User: The target is the sporulation-specific cell division protein SsgB from Streptosporangiales.

Target sequence: MSSSGTSITCEVGLQLIVPDRAPVPLVARLDYSVDDPYAIRAAFHVGDDEPVEWIFARELLTVGIIRETGEGDVRIWPSQDGKERMVNIALSSPFGQARFHAQVAPLSEFLHRTYELVPAGQESDYIDIDAEIAEHLS

Starting minibinder: SKNKDPLIPAQREVLLKAFAFLQKNLPGRDPETVRRLAKETLRGQVPPNYPRLLNVAVDKFLARLLQ

A model of the two together, with the target as the first chain:
Amino acid sequence: MSSSGTSITCEVGLQLIVPDRAPVPLVARLDYSVDDPYAIRAAFHVGDDEPVEWIFARELLTVGIIRETGEGDVRIWPSQDGKERMVNIALSSPFGQARFHAQVAPLSEFLHRTYELVPAGQESDYIDIDAEIAEHLS
Amino acid sequence: SKNKDPLIPAQREVLLKAFAFLQKNLPGRDPETVRRLAKETLRGQVPPNYPRLLNVAVDKFLARLLQ
Repeated sequence: MSSSGTSITCEVGLQLIVPDRAPVPLVARLDYSVDDPYAIRAAFHVGDDEPVEWIFARELLTVGIIRETGEGDVRIWPSQDGKERMVNIALSSPFGQARFHAQVAPLSEFLHRTYELVPAGQESDYIDIDAEIAEHLS
Repeated sequence: SKNKDPLIPAQREVLLKAFAFLQKNLPGRDPETVRRLAKETLRGQVPPNYPRLLNVAVDKFLARLLQ
């Protein structure tokens, strides 16, 4: 896991859940940056192909580790694997659906690092929303 | 003092949709009803899913439109 004064990056092992087949182990790269303070970028590395990138709300992951939640194309909910706290991430697109299963602990650590960088409720201090609004109303 | 970053295209899209909804639905209606409708209606329709930014955008645009 690496971090700087403007971004956090980590890699998390997870499983792609395939109906009627053994789960496929994958690695996701998670990125958070102060220039997009509401969002997490997840890049999923499958074989030799270009990684598949998804962008979703930081809050969605934070809540989804605790209770089922979803917005648009993304649903996130917790589960148990024995004593291991797990989280499920379901992604939908016109081209198909995918479900990932991951341990909570590394995701919680990543989120903690992002909240140290930009606390919840202070995201709007990092992007100039007012300038953009003024442009629309000029 | 701190500098803020300009919005990136995805963030801009959220603001554009909030503004368009308010422009269409605010005339002749109770502003608090329109505020709630904007947040509820646009949620899940702005990619990526930015519900906190959507709420901020709706509140800020509405405040400016009512001045």

Expert: All structures and effects on binding discussed here are computed predictions, not measurements.

User: What does V56F do to the binder?

Expert: It is predicted to bind far more weakly. V56 only grazes target Y38 and I129, and with phenylalanine no reliable pose emerges. There may be too little room for a ring.

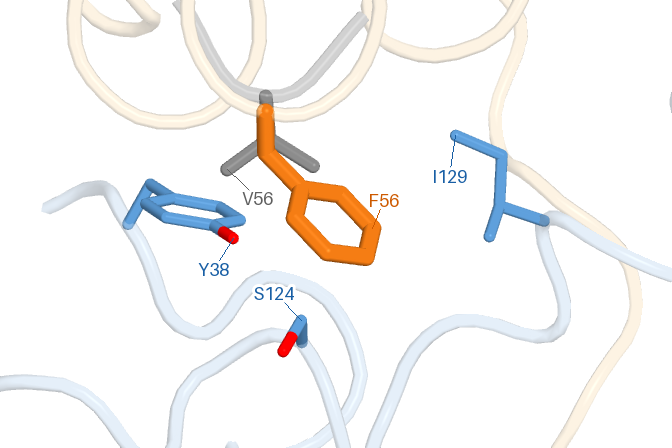
V56F near target Y38, S124 and I129, with the old side chain gray, the new one orange and target residues blue. The close-ups each come from a single predicted structure, whose polar contacts are dashed; some don't hold up in repeat predictions, and the text doesn't count them.

User: And F61V?

Expert: Predicted binding is much tighter, making this the baseline. In helix 3, F61 lies against target I133 and H136, while valine touches only I133. Binder L15 and F19 now reach I133 too, so the smaller residue may let helix 1 settle closer.

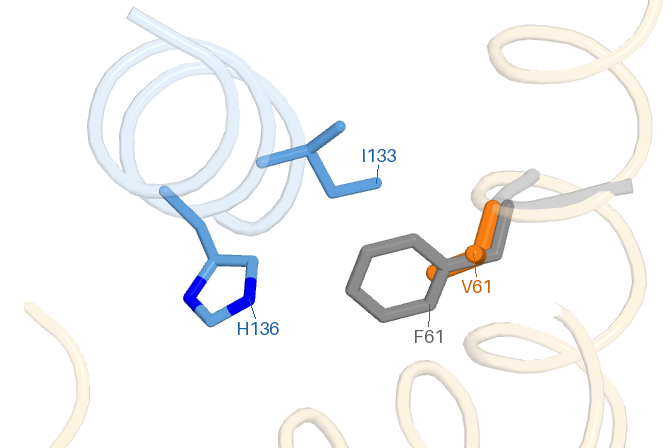
F61V beside target I133 and H136.

User: What about P51L?

Expert: Predicted binding hardly changes, and proline stays. Leucine gives up proline's contact with target E71, and binder R43 loses its salt bridge there, while binder N49 picks up target A57.

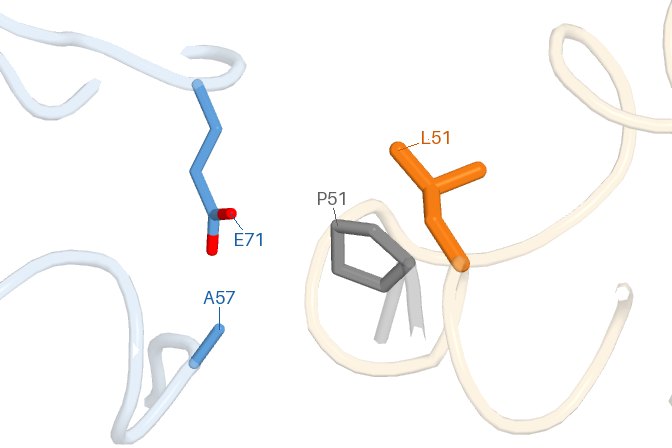
P51L with target A57 and E71.

User: How does K4R fare?

Expert: The mutant is predicted to bind far more weakly. K4 rests along the target stretch from D125 to D128, where arginine finds no lasting contact. The pose shifts, and binder D5 loses its backbone hydrogen bonds to target Y126 and D128. Positive charge alone seems insufficient.

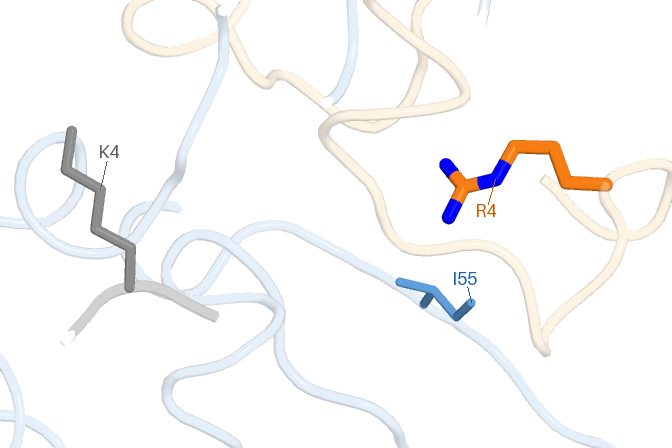
K4R and target I55, with the earlier binder overlaid on the mutant's pose.

User: What happens with I8E+Q11F+K60F?

Expert: Much weaker binding is predicted, with no dependable pose. In the baseline, I8 touches target D36, Q11 hydrogen-bonds to target D35 and D36, and K60 pairs with target D130. Adding an acid and removing polar partners probably suits this acidic surface poorly, though no single mutation can be blamed.

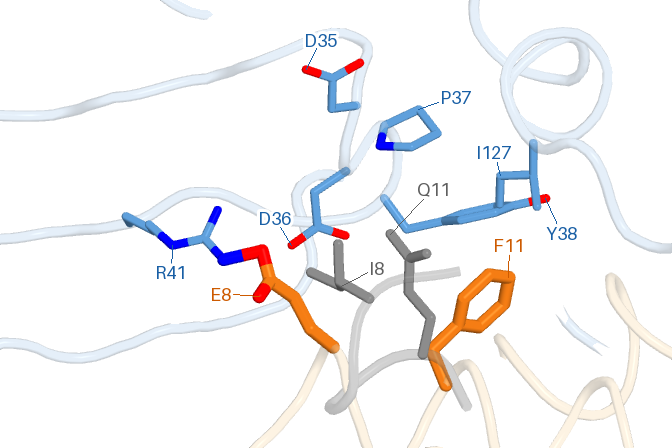
I8E and Q11F around target D35, D36 and I127.

User: And L53V?

Expert: This is also predicted to bind far more weakly. L53 sits against target Y38, and the mutant cannot be placed with confidence. Valine may be too short to fill that space.

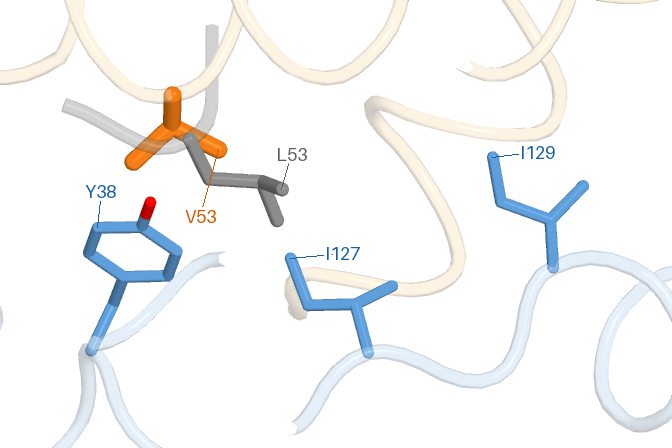
L53V near target Y38, I127 and I129.

User: What does D5R do?

Expert: It is predicted to bind more tightly and joins F61V in the baseline. The backbone hydrogen bonds to target Y126 and D128 persist, while arginine adds contact with target V34 and a salt bridge to D35. Turning charge repulsion into attraction is the likely benefit.

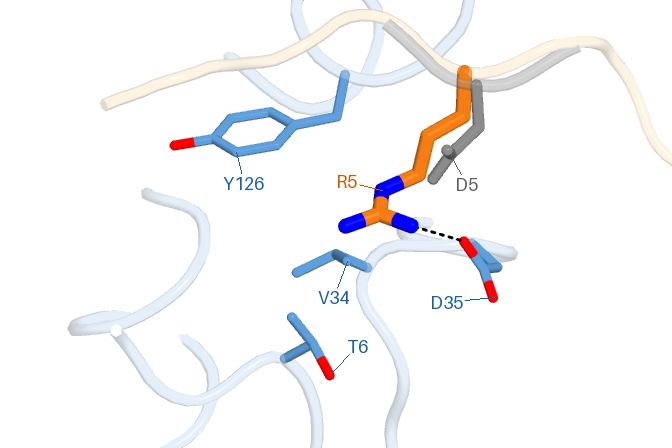
D5R with target V34, D35 and Y126.

User: How about L53M?

Expert: The mutant is predicted to bind about as tightly, so leucine remains. Methionine keeps target Y38 and reaches I127 and I129, while binder L16 loses target H136. A flexible hydrophobic chain appears acceptable here.

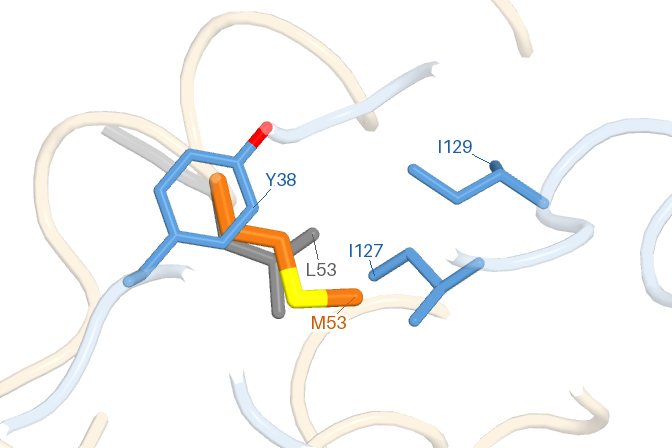
L53M beside target Y38, I127 and I129.

User: And K2P+F19I+P51F?

Expert: No real change in binding is predicted, and the baseline stands. P2 rests on target D125 and Y126, where K2 only brushed D125. I19 keeps target H136 but loses I133 and L137, and F51 touches target E71 as proline did. Gains and losses may cancel.

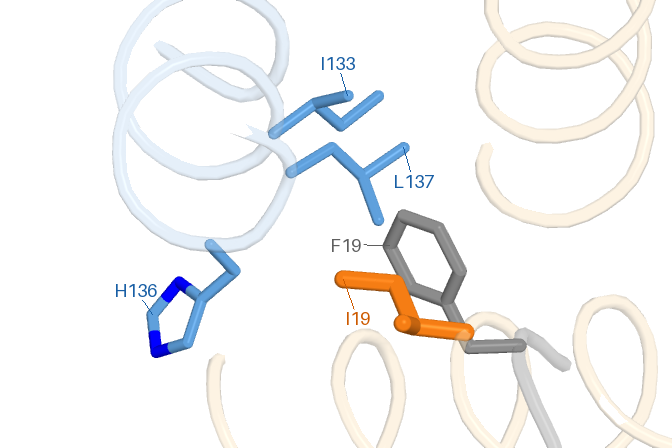
F19I with target I133, H136 and L137.

User: What about L53K?

Expert: Binding is predicted to be far weaker, and no convincing pose is found. Leucine's contact with target Y38 lies in a hydrophobic patch, where burying a charge is probably costly.

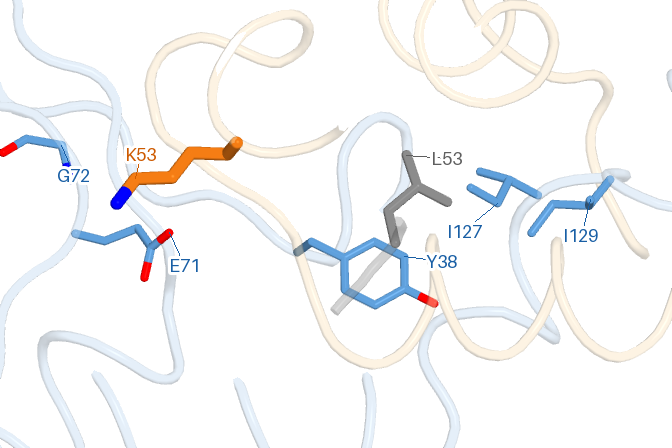
L53K near target Y38, I127 and I129, with the mutant overlaid on the baseline's pose.

User: How does K4G+K60R+L65R compare?

Expert: It is predicted to bind more weakly. Glycine loses most of K4's packing along target D125 to D128. R60 keeps the salt bridge to target D130 but trades packing on I129 and D130 for a hydrogen bond to S124, and R65 loses a faint contact with target L137. The missing K4 side chain is a plausible cause, but it is not isolated.

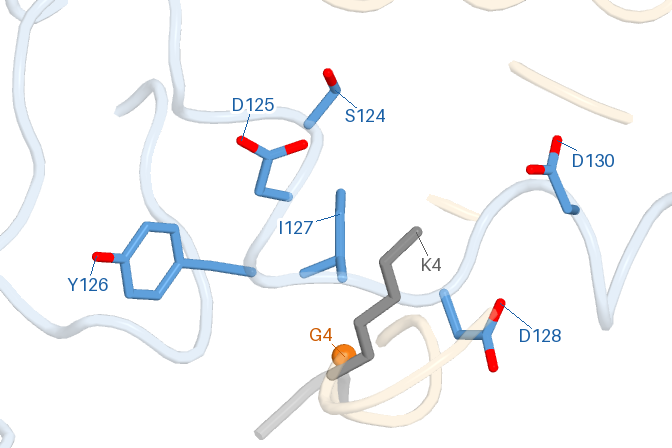
K4G alongside target D125, Y126, I127 and D128.

User: And R12G?

Expert: The prediction is much weaker binding. R12, in helix 1, lies against target E132 and forms a salt bridge with it. Glycine only skims target E132 and H136, and the binder adopts a different pose. It may also loosen the helix.

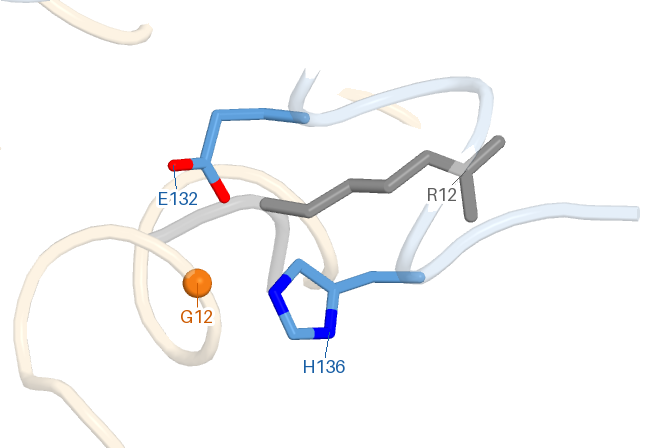
R12G near target E132 and H136.

User: What about R12K?

Expert: Predicted binding is essentially unchanged, and arginine stays. Lysine still leans on target E132 without the salt bridge. Together with R12G, this suggests that a long, helix-friendly side chain matters more than the ion pair.

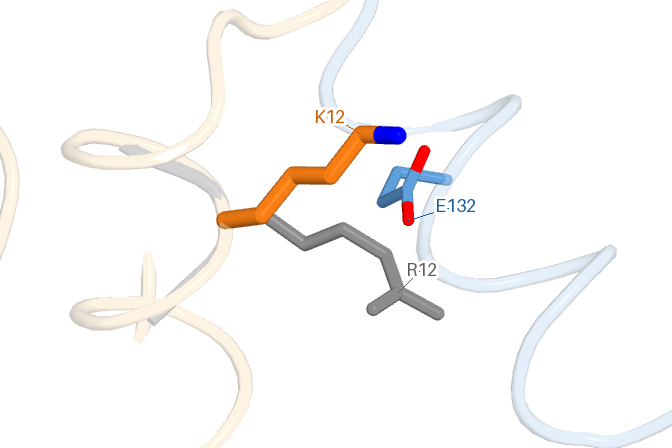
R12K beside target E132.

User: What does N49L do?

Expert: It leaves predicted binding about level and is not kept. This loop residue still touches target I55 and F56 and exchanges A39 for A57, so hydrophobicity alone seems to add little.

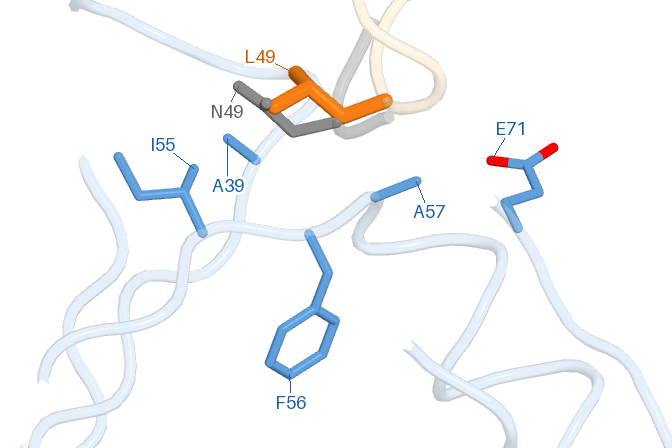
N49L with target A39, I55, F56 and A57.

User: And Y50V?

Expert: The mutant is predicted to bind much like the baseline, which stays. Valine loses tyrosine's hydrogen bond to target D36, keeps Y38 and gains A57. That bond appears dispensable.

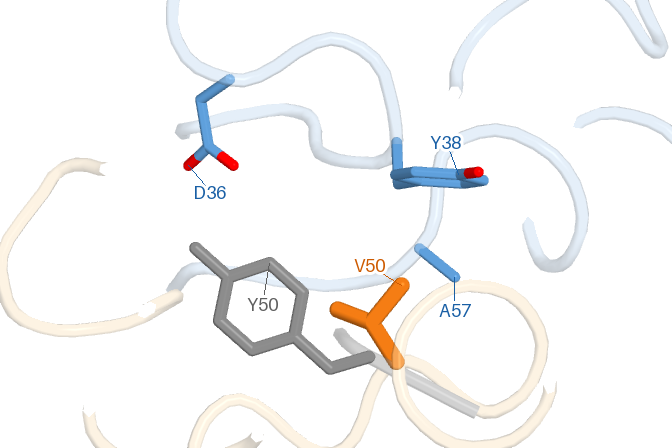
Y50V near target D36, Y38 and A57.

User: How does F19Q+R52K+L53F fare?

Expert: Weaker binding is predicted. Q19 keeps target L137 but loses I133 and H136, K52 preserves the salt bridge to target E59, and F53 adds target I127 and I129 to Y38. Binder L7 and Q11 both lose target I127, perhaps crowded by the ring, though the mutations' effects cannot be separated.

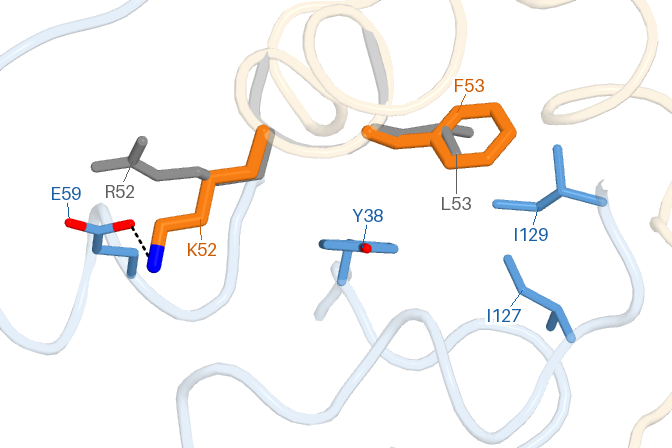
R52K and L53F with target Y38, E59, I127 and I129.

User: What about L7I+Y50H+R52F?

Expert: It is predicted to bind far more weakly. I7 loses target I127 and D128, H50 only grazes target D36, and F52 still touches target E59 but cannot form a salt bridge. Since Y50V is tolerated, positions 7 and 52 are the likelier causes, although histidine may behave differently from valine.

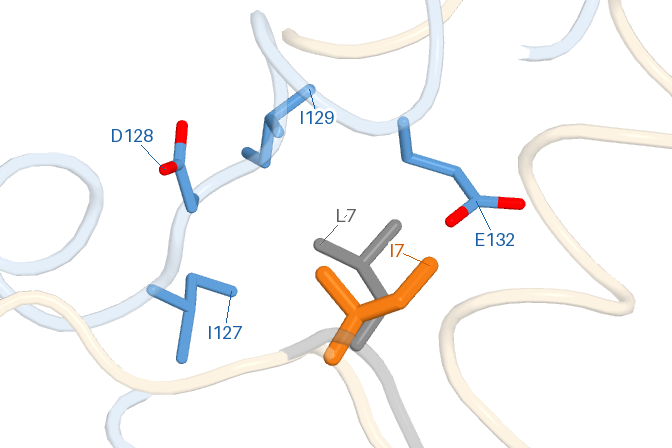
L7I beside target I127, D128, I129 and E132.

User: And L15V+F19I+N49Y?

Expert: This mutant is predicted to bind more tightly and becomes the baseline. Y49 lies on target I55, F56 and A57, giving up A39. V15 retains only target E132 and I19 only target L137, while binder Q23 and L65 gain L137 and binder R64 gains target A134. Leucine at position 49 touches the same residues without benefit, so the contacts do not clearly explain the gain, and no one mutation earns the credit.

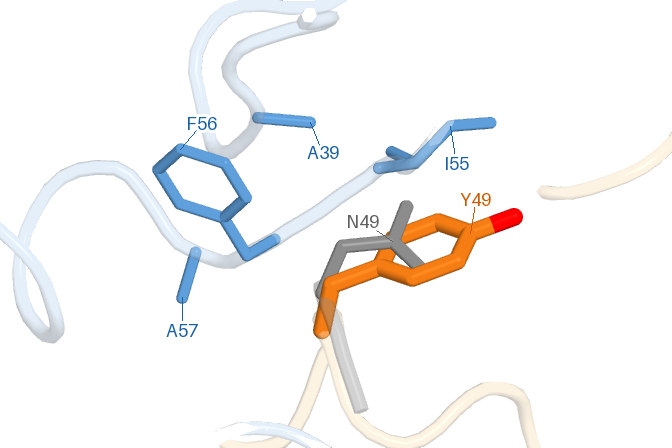
N49Y with target A39, I55, F56 and A57.

User: Which design ranks best overall?

Expert: The one carrying D5R+L15V+F19I+N49Y+F61V. It is predicted to bind far more tightly than the start, with a confidently modelled interface.

Its sequence: SKNKRPLIPAQREVVLKAIAFLQKNLPGRDPETVRRLAKETLRGQVPPYYPRLLNVAVDKVLARLLQ

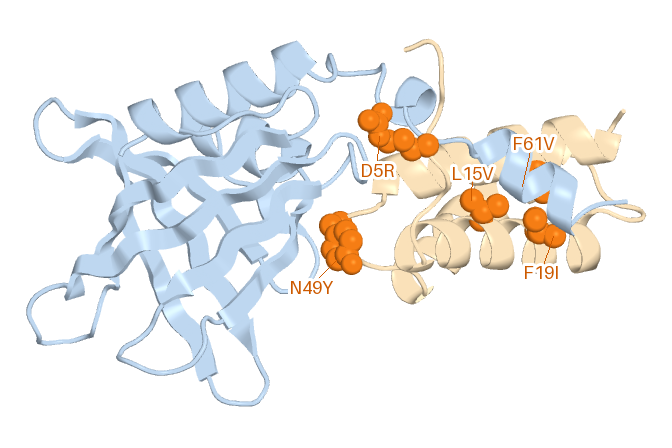
The whole complex, with the target pale blue, the binder pale orange and side chains that differ from the start as orange spheres.

User: What does this target want from a binder?

Expert: The predictions favor hydrophobic packing bordered by partners for the target's acids. Near the binder's N-terminus, K4, L7 and the backbone of residue 5 hold the target stretch from D125 to I129. R5 pairs with target D35, Q11 hydrogen-bonds to target D36, and arginine or lysine at position 12 covers target E132. In helix 3, R52 and K60 pair with target E59 and D130, though neither is tested alone.

Binder position 53 suits leucine or methionine against target Y38, and position 61 prefers valine to phenylalanine against target I133. Binder V15, I19 and Y49 are favored as a set, while positions 50 and 51 tolerate some change.

The predictions argue against phenylalanine at binder position 56, valine or lysine at 53, glycine at 12, and even the conservative swap to arginine at 4.